The binder covered a surface of β-strands and neighboring helices, rich in tyrosines, on the BolA-like protein of Blochmannia. It was an antibody Fv, numbered here sequentially along each chain. Its residues are prefixed VH or VL, and unprefixed residues belong to the target.

Target sequence: MYADEIKKILSKNLSLQEIYVFVDQDHYKIIVVDQIFVDKSKLEQHKMVYAPITKYIVDNKIHSISIYSFNPQEWKICRKYYIK

Starting Fv: VH: EVQLVESGGGLVQPGGSLRLSCAASGFTFSNFKMNWVRQAPGKGLEWVGEIGSKSKSYTTHYAESVKGRFTISRDDSKNSLYLQMNSLKTEDTAVYYCARFVSGGLWIGGELAKDSPWGQGTTVTVSS VL: DIVMTQTPLSLSVTPGQPASISCKSSQSLLDSLNIELLNWVLQKPGQSPQRLIYEAFRRDSGVPDRFSGSGSGTDFTLKISRVEAEDVGVYYCMQILRYATFGQGTKLEIK

Here is the predicted structure of the unmutated complex.
């Protein structure tokens, strides 16, 4: 399982307010929250998250990733749908 | 641009056979499970079946109404999905769609799969 | 199989008025990663289906904010705050947790 490694890589490469990484078999769900996302498109936000972890995809360690990126204001509204 | 285009529909007698094709473009076809859905005239949408991606060993599943008569296949080198329909019944009369069903935010093979496209459909009429 | 039940099956709405469509599933649509695998799909007259809402509440790109999805587990709702002429068509709820299954459809008409 690479969930802790992914969380460490994201923390080291991006100074994010919140990071959540979940895994089921070879599928990962990554939730990231930071003010840096306020002025960026969702595609730009996802690319920022995806870039540091590209090696795990290339090495076939991770089949697929669902990325959810939020600014803190968005997260305040929708946190309840993603974190119990 | 992500696009799906069905072809091969037509008029066929009960007991006959027909092969539908779906041409995919604008995404890495081999990474995705693909679906067939049909719609009888004046009726709702009915899932027909699915075929998994290469990483899922192309595993197929079918609705009970078509099991044993319909076969889904794909050729990833041609970006094409197929539906072989045998022992056709009048109840199989419908518009047939190919579709990709994904959740949002999915990344596979370096590609963001945000769209869940449907083709325009191809019409199959089973009538004597 | 997961059974999807929509109510009502038909709506006739005065332009500018709200509309609400209910969808119930025979089992929870929450996946192992706590994502609600419930979509809302619109088929306009003479067109192919197209997704409006995914993950129960998230609008697809280009979908007006008068459309909103809500609910969780087995009970889901699509609301249109102010119906416009362009909104006519058949609305389906659809699950993608295990294969795919559709509700019966709700036909929206302008009166």
């Amino acid at each position: 399982m690479y969930a802790d490694e992914i969380k460490k890589i994201l923390s080291k490469n991006l100074s994010l307010q919140e990071i959540y990484v979940f895994v089921d078999q070879d599928h990962y769900k990554i939730i990231v929250v930071d003010q840096i996302f306020v002025d960026k498109s969702k595609l730009e936000q996802h690319k920022m998250v995806y870039a540091p972890i590209t090696k795990y995809i290339v090495d076939n360690k991770i089949h697929s990733i669902s990325i959810y990126s939020f600014n803190p204001q968005e997260w305040k509204i929708c946190r309840k749908y993603y974190i119990k | 641009e992500v696009q799906l285009v069905e072809s091969g529909g037509g008029l066929v007698q009960p007991g006959g056979s027909l092969r539908l094709s779906c041409a995919a473009s604008g995404f890495t076809f081999s990474n995705f499970k693909m679906n067939w859905v049909r719609q009888a005239p004046g009726k709702g949408l009915e899932w027909v079946g699915e075929i998994g991606s290469k990483s899922k060993s192309y595993t197929t599943h079918y609705a009970e109404s078509v099991k044993g008569r319909f076969t889904i296949s794909r050729d990833d080198s041609k970006n094409s999905l197929y539906l072989q329909m045998n022992s056709l019944k009048t109840e199989d009369t419908a518009v047939y769609y190919c579709a990709r069903f994904v959740s949002g935010g999915l990344w596979i093979g370096g590609e963001l799969a945000k769209d869940s496209p449907w083709g325009q459909g191809t019409t199959v009429t089973v009538s004597s | 199989d997961i059974v999807m039940t929509q109510t009502p099956l038909s709506l006739s709405v005065t332009p500018g008025q709200p509309a609400s469509i209910s969808c119930k599933s025979s089992q929870s649509l929450l996946d192992s990663l706590n994502i609600e695998l419930l979509n809302w799909v619109l088929q306009k007259p003479g067109q192919s289906p197209q997704r409006l809402i995914y993950e129960a509440f998230r609008r697809d790109s280009g979908v007006p904010d008068r459309f909103s999805g809500s609910g969780s587990g087995t009970d889901f709702t699509l609301k249109i705050s102010r119906v416009e002429a362009e909104d006519v068509g058949v609305y389906y709820c659809m699950q993608i947790l295990r294969y795919a299954t559709f509700g019966q459809g709700t036909k929206l008409e302008i009166k």

At the outset, CDR-H3 made main-chain hydrogen bonds with the target strand at Ile65 and Ile67. CDR-L1 lay across the region from Phe22 to Lys29, and CDR-L2 met Tyr68, Tyr81 and Tyr82. All structures were computed, and all effects on binding were predicted from them rather than measured. Each variant was made from the best design so far, called the template.

## Variant 1: VH 55 and VL 58

The variant carrying VH Ser55Arg and VL Arg58Leu was predicted to bind more favorably than the starting design. Where the serine had only grazed His63, VH Arg55 packed against it, hydrogen-bonded to it and formed a salt bridge with Asp26. VL Leu58 gave up the arginine's hydrogen bond to Tyr82, and VL Ile35 left Tyr68. The new charge pair may have outweighed these losses, although neither mutation was tested alone. Both entered the template.

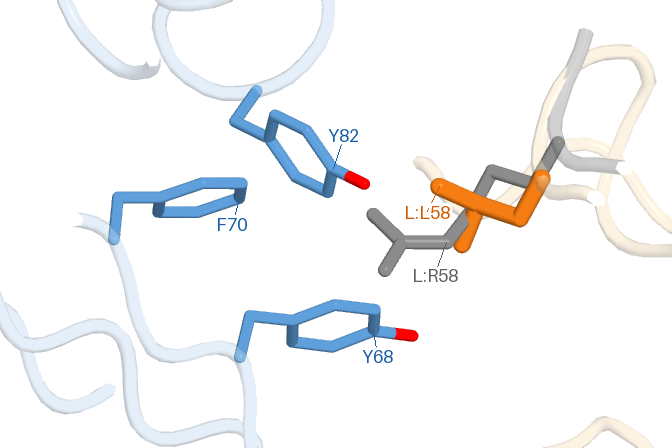
VL Arg58Leu, with the old side chain in gray, the new one in orange, and target Tyr68, Phe70 and Tyr82 in blue. Dashes in these pictures mark polar contacts in a single prediction; only those that persist from model to model count as bonds in the text.

## Variant 2: VH 107

Carrying VH Trp107Ile, the binder was impaired in predicted binding relative to the template. Isoleucine kept the main-chain bond to Ile65 and still touched Tyr50 and Ile67, but lacked the indole's packing against His46 and Ile65. A salt bridge from VL Glu36 to Lys84 also disappeared. New contacts from VH Gly109 to His63 and VH Lys114 to Leu43 apparently did not compensate.

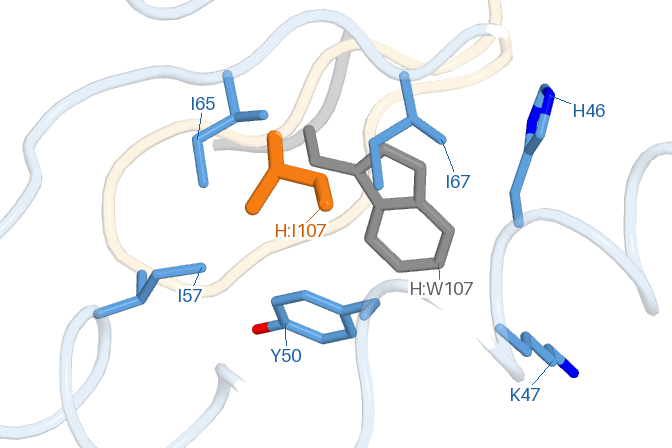
VH Trp107Ile beside target His46, Tyr50, Ile65 and Ile67.

## Variant 3: VL 33

VL Leu33Asn sent predicted binding far below that of the template. The leucine had rested against Phe22, Val23, Asp24, His27 and Lys29, with its backbone bonded to Lys29. The asparagine variant could not be placed reliably on the target, suggesting that this template depended on the leucine's nonpolar packing.

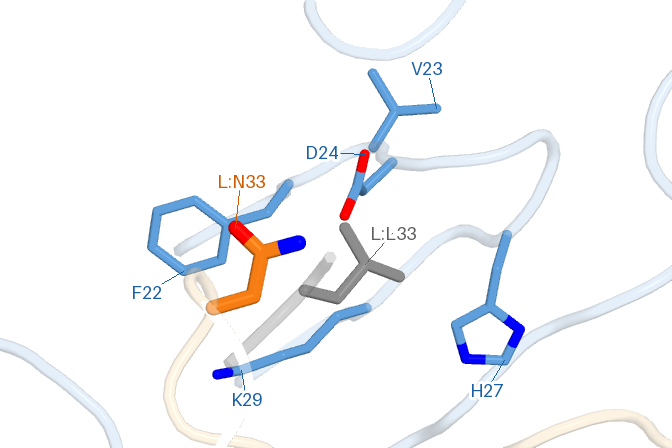
VL Leu33Asn with target Phe22, Val23, Asp24, His27 and Lys29.

## Variant 4: VH 107, VH 110 and VL 57

With VH Trp107Phe, VH Gly110Val and VL Phe57Tyr, computed affinity was lower than the template's. VH Phe107 preserved the contact with His46 but not the packing against Ile65, while VH Val110 kept the backbone bond to Tyr50. VL Tyr57 touched only Tyr81, whereas phenylalanine had also reached Tyr82. Nearby, VH Ile108 left Ser64 and VH Gly109 gained a bond to Tyr50. The cost could not be assigned to any one mutation.

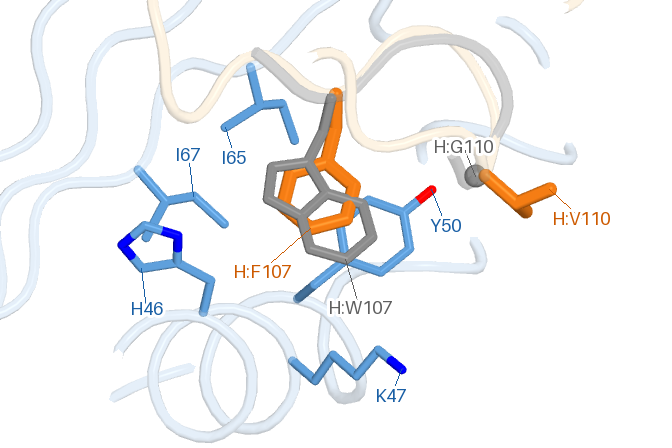
VH Trp107Phe and VH Gly110Val near target His46, Tyr50, Ile65 and Ile67.

## Variant 5: VH 107, VL 33 and VL 57

The combination of VH Trp107Ile, VL Leu33Asn and VL Phe57Pro was predicted to bind far less favorably than the template. It altered packing residues in CDR-H3, CDR-L1 and CDR-L2 at once, and no trustworthy complex emerged. VL Leu33Asn alone had been enough to cause a similar failure.

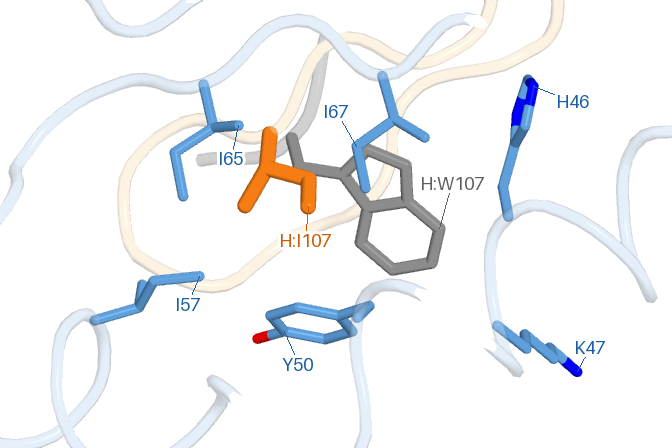
VH Trp107Ile among target His46, Tyr50, Ile57, Ile65 and Ile67.

## Variant 6: VH 107 and VL 57

Bearing VH Trp107Ile and VL Phe57Pro, the Fv was weaker than the template in modelled binding. The isoleucine again lost packing against His46 and Ile65, and the proline retained Tyr81 but not Tyr82. VL Ile35 picked up Tyr68 and Tyr82, and VL Leu58 settled against Tyr68, seemingly without making up for the missing aromatic rings.

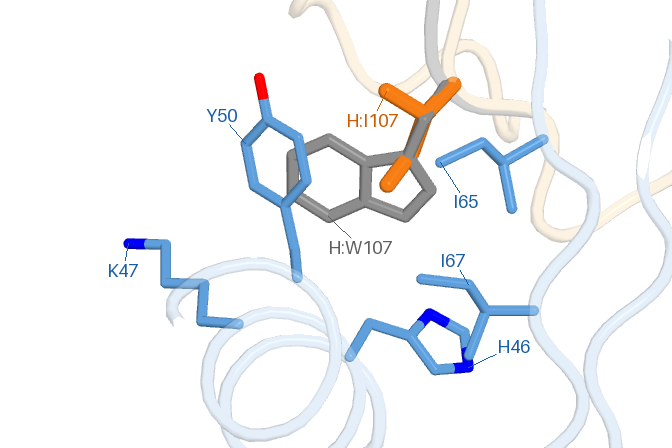
VH Trp107Ile facing target His46, Lys47, Tyr50, Ile65 and Ile67.

## Variant 7: VL 57

VL Phe57Pro alone brought predicted binding down from the template's level. The phenylalanine had spanned Tyr81 and Tyr82, but the compact proline reached only Tyr81. With no contacts gained elsewhere, reduced coverage of this helix was the likely cost.

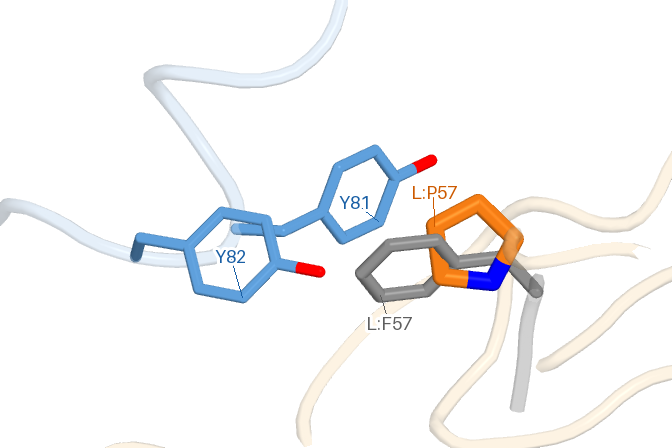
VL Phe57Pro next to target Tyr81 and Tyr82.

## Variant 8: VH 108

For VH Ile108Thr, expected affinity was far lower than the template's. The isoleucine had packed against Ser64, and the mutant gave no dependable binding geometry. Threonine is also β-branched but is smaller and polar, so hydrophobic bulk may have helped seat CDR-H3 along the strand.

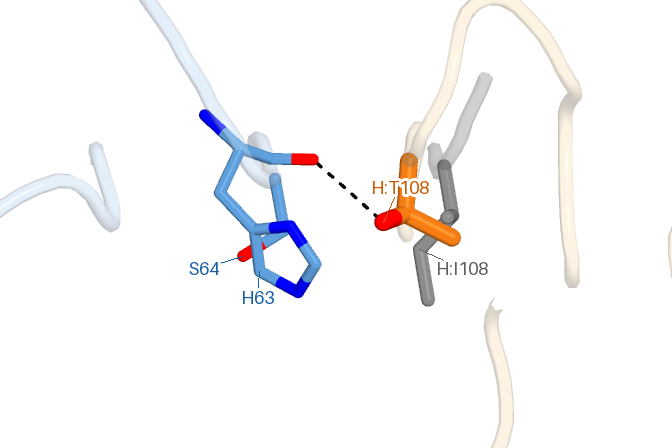
VH Ile108Thr beside target His63 and Ser64.

## Variant 9: VH 106 and VL 33

In the calculations, the variant with VH Leu106Ile and VL Leu33Asn bound far less favorably than the template. VH Leu106 had only brushed His27 and the stretch from Ser64 to Ser66, whereas VL Leu33 had been extensively packed. The complex was too uncertain to interpret, as with VL Leu33Asn alone, so it revealed little about the VH mutation.

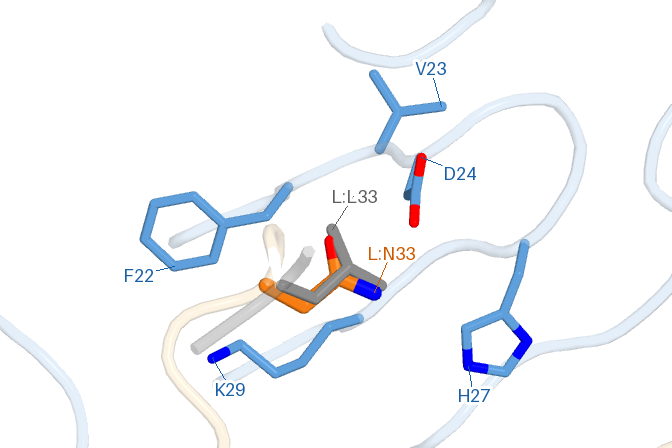
VL Leu33Asn near target Phe22, Val23, Asp24, His27 and Lys29.

## Variant 10: VH 105 and VL 55

Carrying VH Gly105Leu and VL Glu55Trp, the binder was severely impaired in predicted binding compared with the template. The glycine had paired with the main chain of Ile67, and the glutamate had both packed against and hydrogen-bonded to Tyr68. No credible bound arrangement was found. Added bulk could have disrupted either site, but the two effects were not separated.

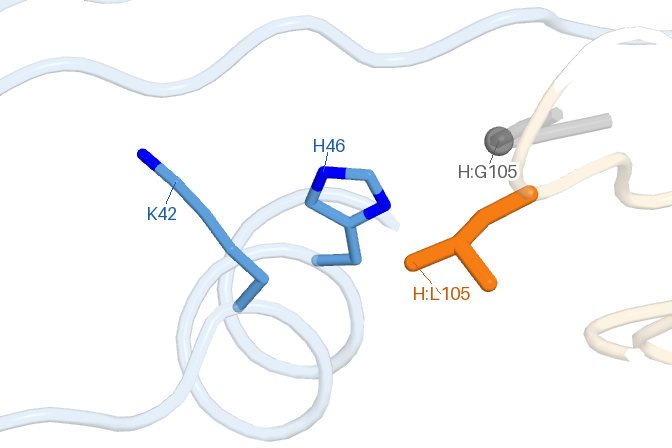
VH Gly105Leu with target Lys42 and His46.

## Variant 11: VL 35

VL Ile35Tyr lowered predicted binding relative to the template. The tyrosine kept the isoleucine's contact with Lys29, reached Tyr68 and hydrogen-bonded to His27 and Ser66, while VL Leu33 lost its packing against Lys29. The added contacts did not explain the decline, although burying polar groups can cost more in desolvation than their hydrogen bonds return.

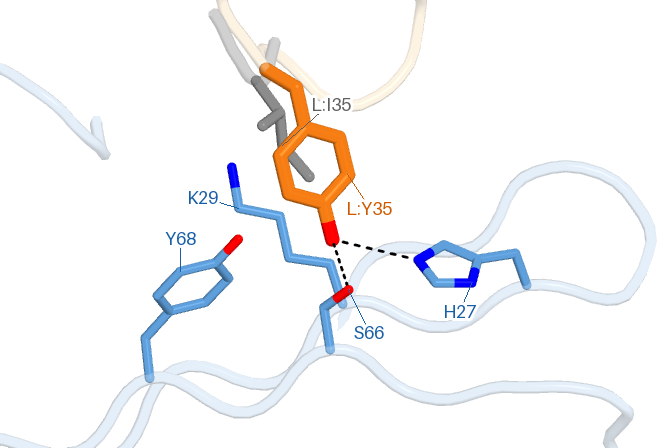
VL Ile35Tyr among target His27, Lys29, Ser66 and Tyr68.

## Variant 12: VH 107, VH 114 and VL 57

With VH Trp107Ile, VH Lys114Asp and VL Phe57Pro, computed affinity was higher than the template's. The lysine had made no lasting contact, but VH Asp114 packed against Leu43 and His46 and hydrogen-bonded to the histidine. VH Ile107 gave up His46 and lay against Tyr50, Ile57, Ile65 and Ile67, while VH Leu112 gained His46 and Lys47 and VH Ile108 gained His63. VL Pro57 held only Tyr81, and VL Leu33 released Phe22 and Val23.

Only the aspartate distinguished this design from variant 6, so it accounted for the reversal in this setting. Its short acidic side chain probably suited the helix around His46 and Lys47 better than lysine did. All three mutations were carried forward.

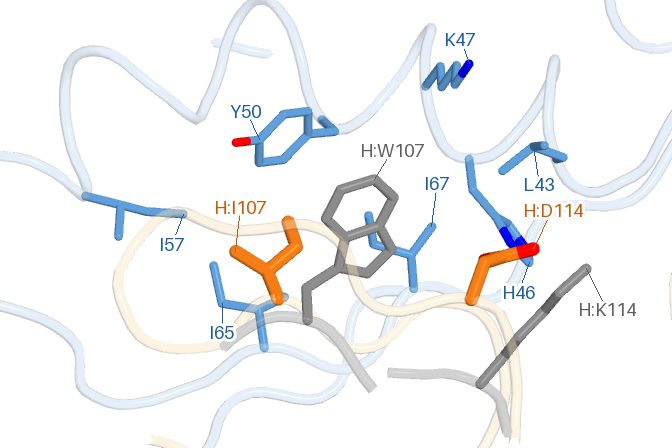
VH Trp107Ile and VH Lys114Asp with target Leu43, His46, Tyr50, Ile57, Ile65 and Ile67.

## Variant 13: VH 106

The VH Leu106Ile variant was modelled as binding more favorably than the new template. Like leucine, isoleucine only skimmed His27 and Ser64 through Ser66. VH Gly109 gained a main-chain bond to His63, while VH Arg55 lost its hydrogen bond there and VH Ile108 left His63 and Ser64. The benefit was perhaps indirect, since β-branching favors an extended backbone suited to strand pairing. The mutation joined the template.

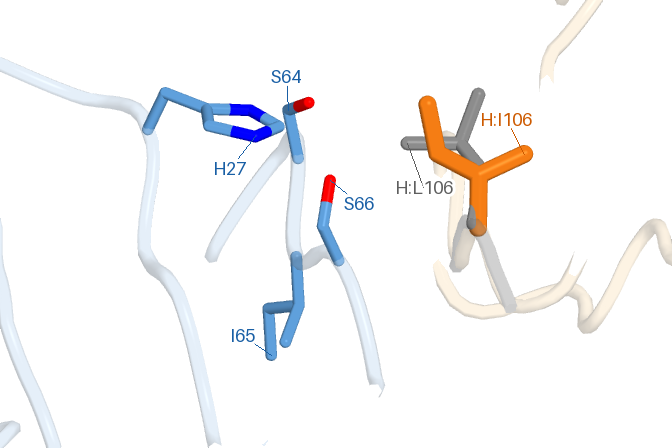
VH Leu106Ile alongside target His27, Ser64, Ile65 and Ser66.

## Variant 14: VL 33

Carrying VL Leu33Asn, the binder was improved in predicted binding over the template. Asparagine kept the backbone bond to Lys29 but shed the packing against Val23, Asp24 and His27. The salt bridge from VH Arg55 to Asp26 and the bond from VL Ser32 to Asp24 also went. In exchange, VH Ile106 met Ser66, VL Ile35 met Tyr82 and VL Pro57 met Cys78.

This mutation had accompanied large predicted losses in variants 3, 5 and 9. Plausibly, the remodelled CDR-H3 now anchored the complex well enough for the light chain to settle differently. The asparagine was retained.

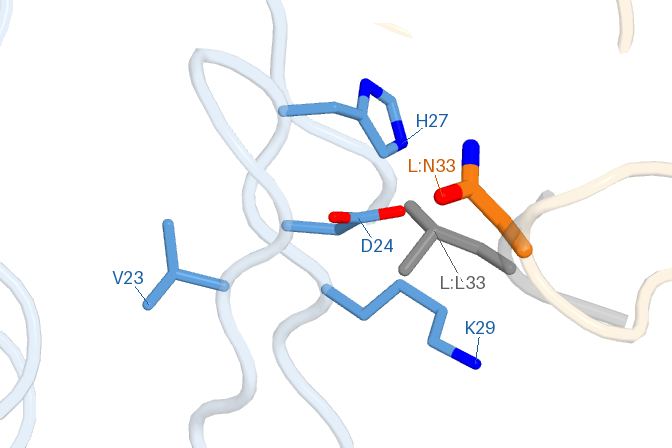
VL Leu33Asn beside target Val23, Asp24, His27 and Lys29.

## Variant 15: VL 61

VL Ser61Tyr drove predicted binding far below the template's. The serine had hydrogen-bonded to the backbone of Leu43, near the start of a helix, whereas tyrosine rested against Ser41 instead. A short hydroxyl side chain could apparently approach this backbone in a way that a large ring could not.

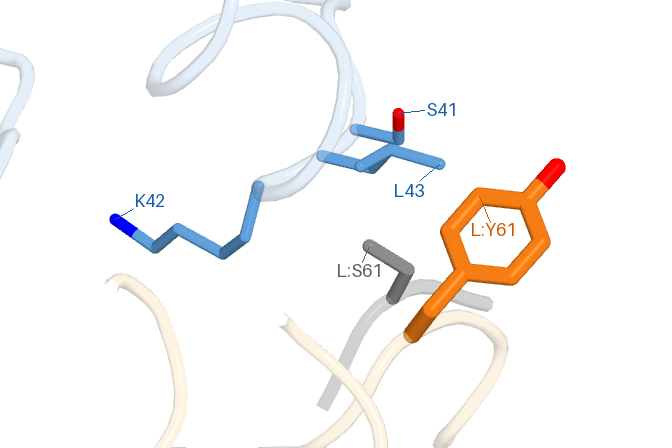
VL Ser61Tyr near target Ser41, Lys42 and Leu43.

## Variant 16: VH 109 and VL 61

For VH Gly109Tyr with VL Ser61His, expected affinity was lower than the template's. VH Tyr109 kept the main-chain pairing with His63 and packed against it, but lacked the glycine's additional backbone bond. VH Arg55 left His63, and VL Ile35 left Tyr82. VL His61 lost the bond to Leu43 and scarcely reached Ser41 and Lys42. That loss echoed variant 15, although either mutation could have contributed.

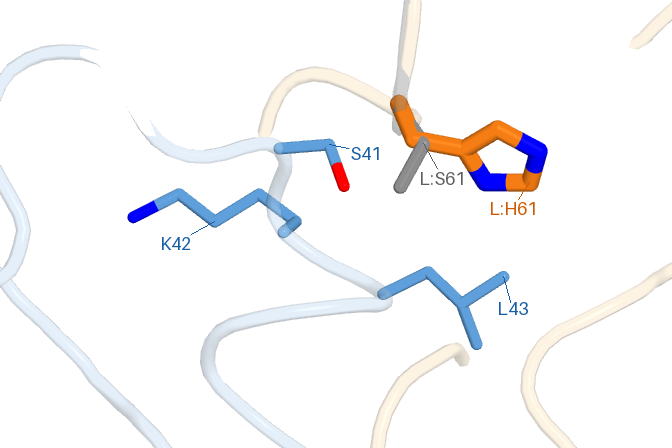
VL Ser61His near target Ser41, Lys42 and Leu43.

## What the predictions favored

The best design was variant 14, which had a confidently modelled interface and was predicted to bind far better than the starting Fv. It carried Ser55Arg, Leu106Ile, Trp107Ile and Lys114Asp in VH, and Leu33Asn, Phe57Pro and Arg58Leu in VL.

Final Fv: VH: EVQLVESGGGLVQPGGSLRLSCAASGFTFSNFKMNWVRQAPGKGLEWVGEIGSKRKSYTTHYAESVKGRFTISRDDSKNSLYLQMNSLKTEDTAVYYCARFVSGGIIIGGELADDSPWGQGTTVTVSS VL: DIVMTQTPLSLSVTPGQPASISCKSSQSLLDSNNIELLNWVLQKPGQSPQRLIYEAPLRDSGVPDRFSGSGSGTDFTLKISRVEAEDVGVYYCMQILRYATFGQGTKLEIK

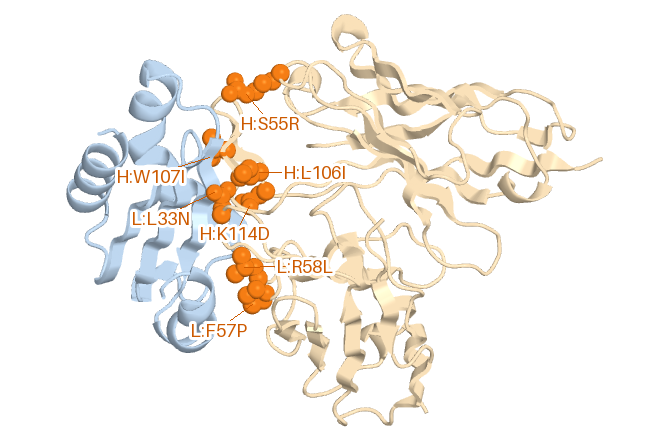
The final complex, with the target in pale blue, the binder in pale orange and the side chains changed from the start as orange spheres.

The predictions favored a CDR-H3 whose backbone paired with the target, through VH Gly105, VH Ile107 and VH Gly109 to Ile67, Ile65 and His63, respectively. Isoleucine was preferred to leucine at VH 106 and to threonine at VH 108. The helix bearing His46 was best served by aspartate at VH 114, with nonpolar VH Leu112 alongside. Without that aspartate, tryptophan was preferred at VH 107.

In the light chain, the favored design placed a small hydrogen-bonding serine at VL 61, kept VL Glu55 bonded to Tyr68, and covered the target's aromatic residues with nonpolar VL Ile35, VL Pro57 and VL Leu58. The calculations argued against rings at VL 35 and VL 61, and against enlarging VH 105 and VL 55 together. Asparagine at VL 33 and proline at VL 57 appeared in improved designs only once VH Asp114 was present, so the predictions favored keeping hydrophobic contacts until another part of the interface could bear their loss.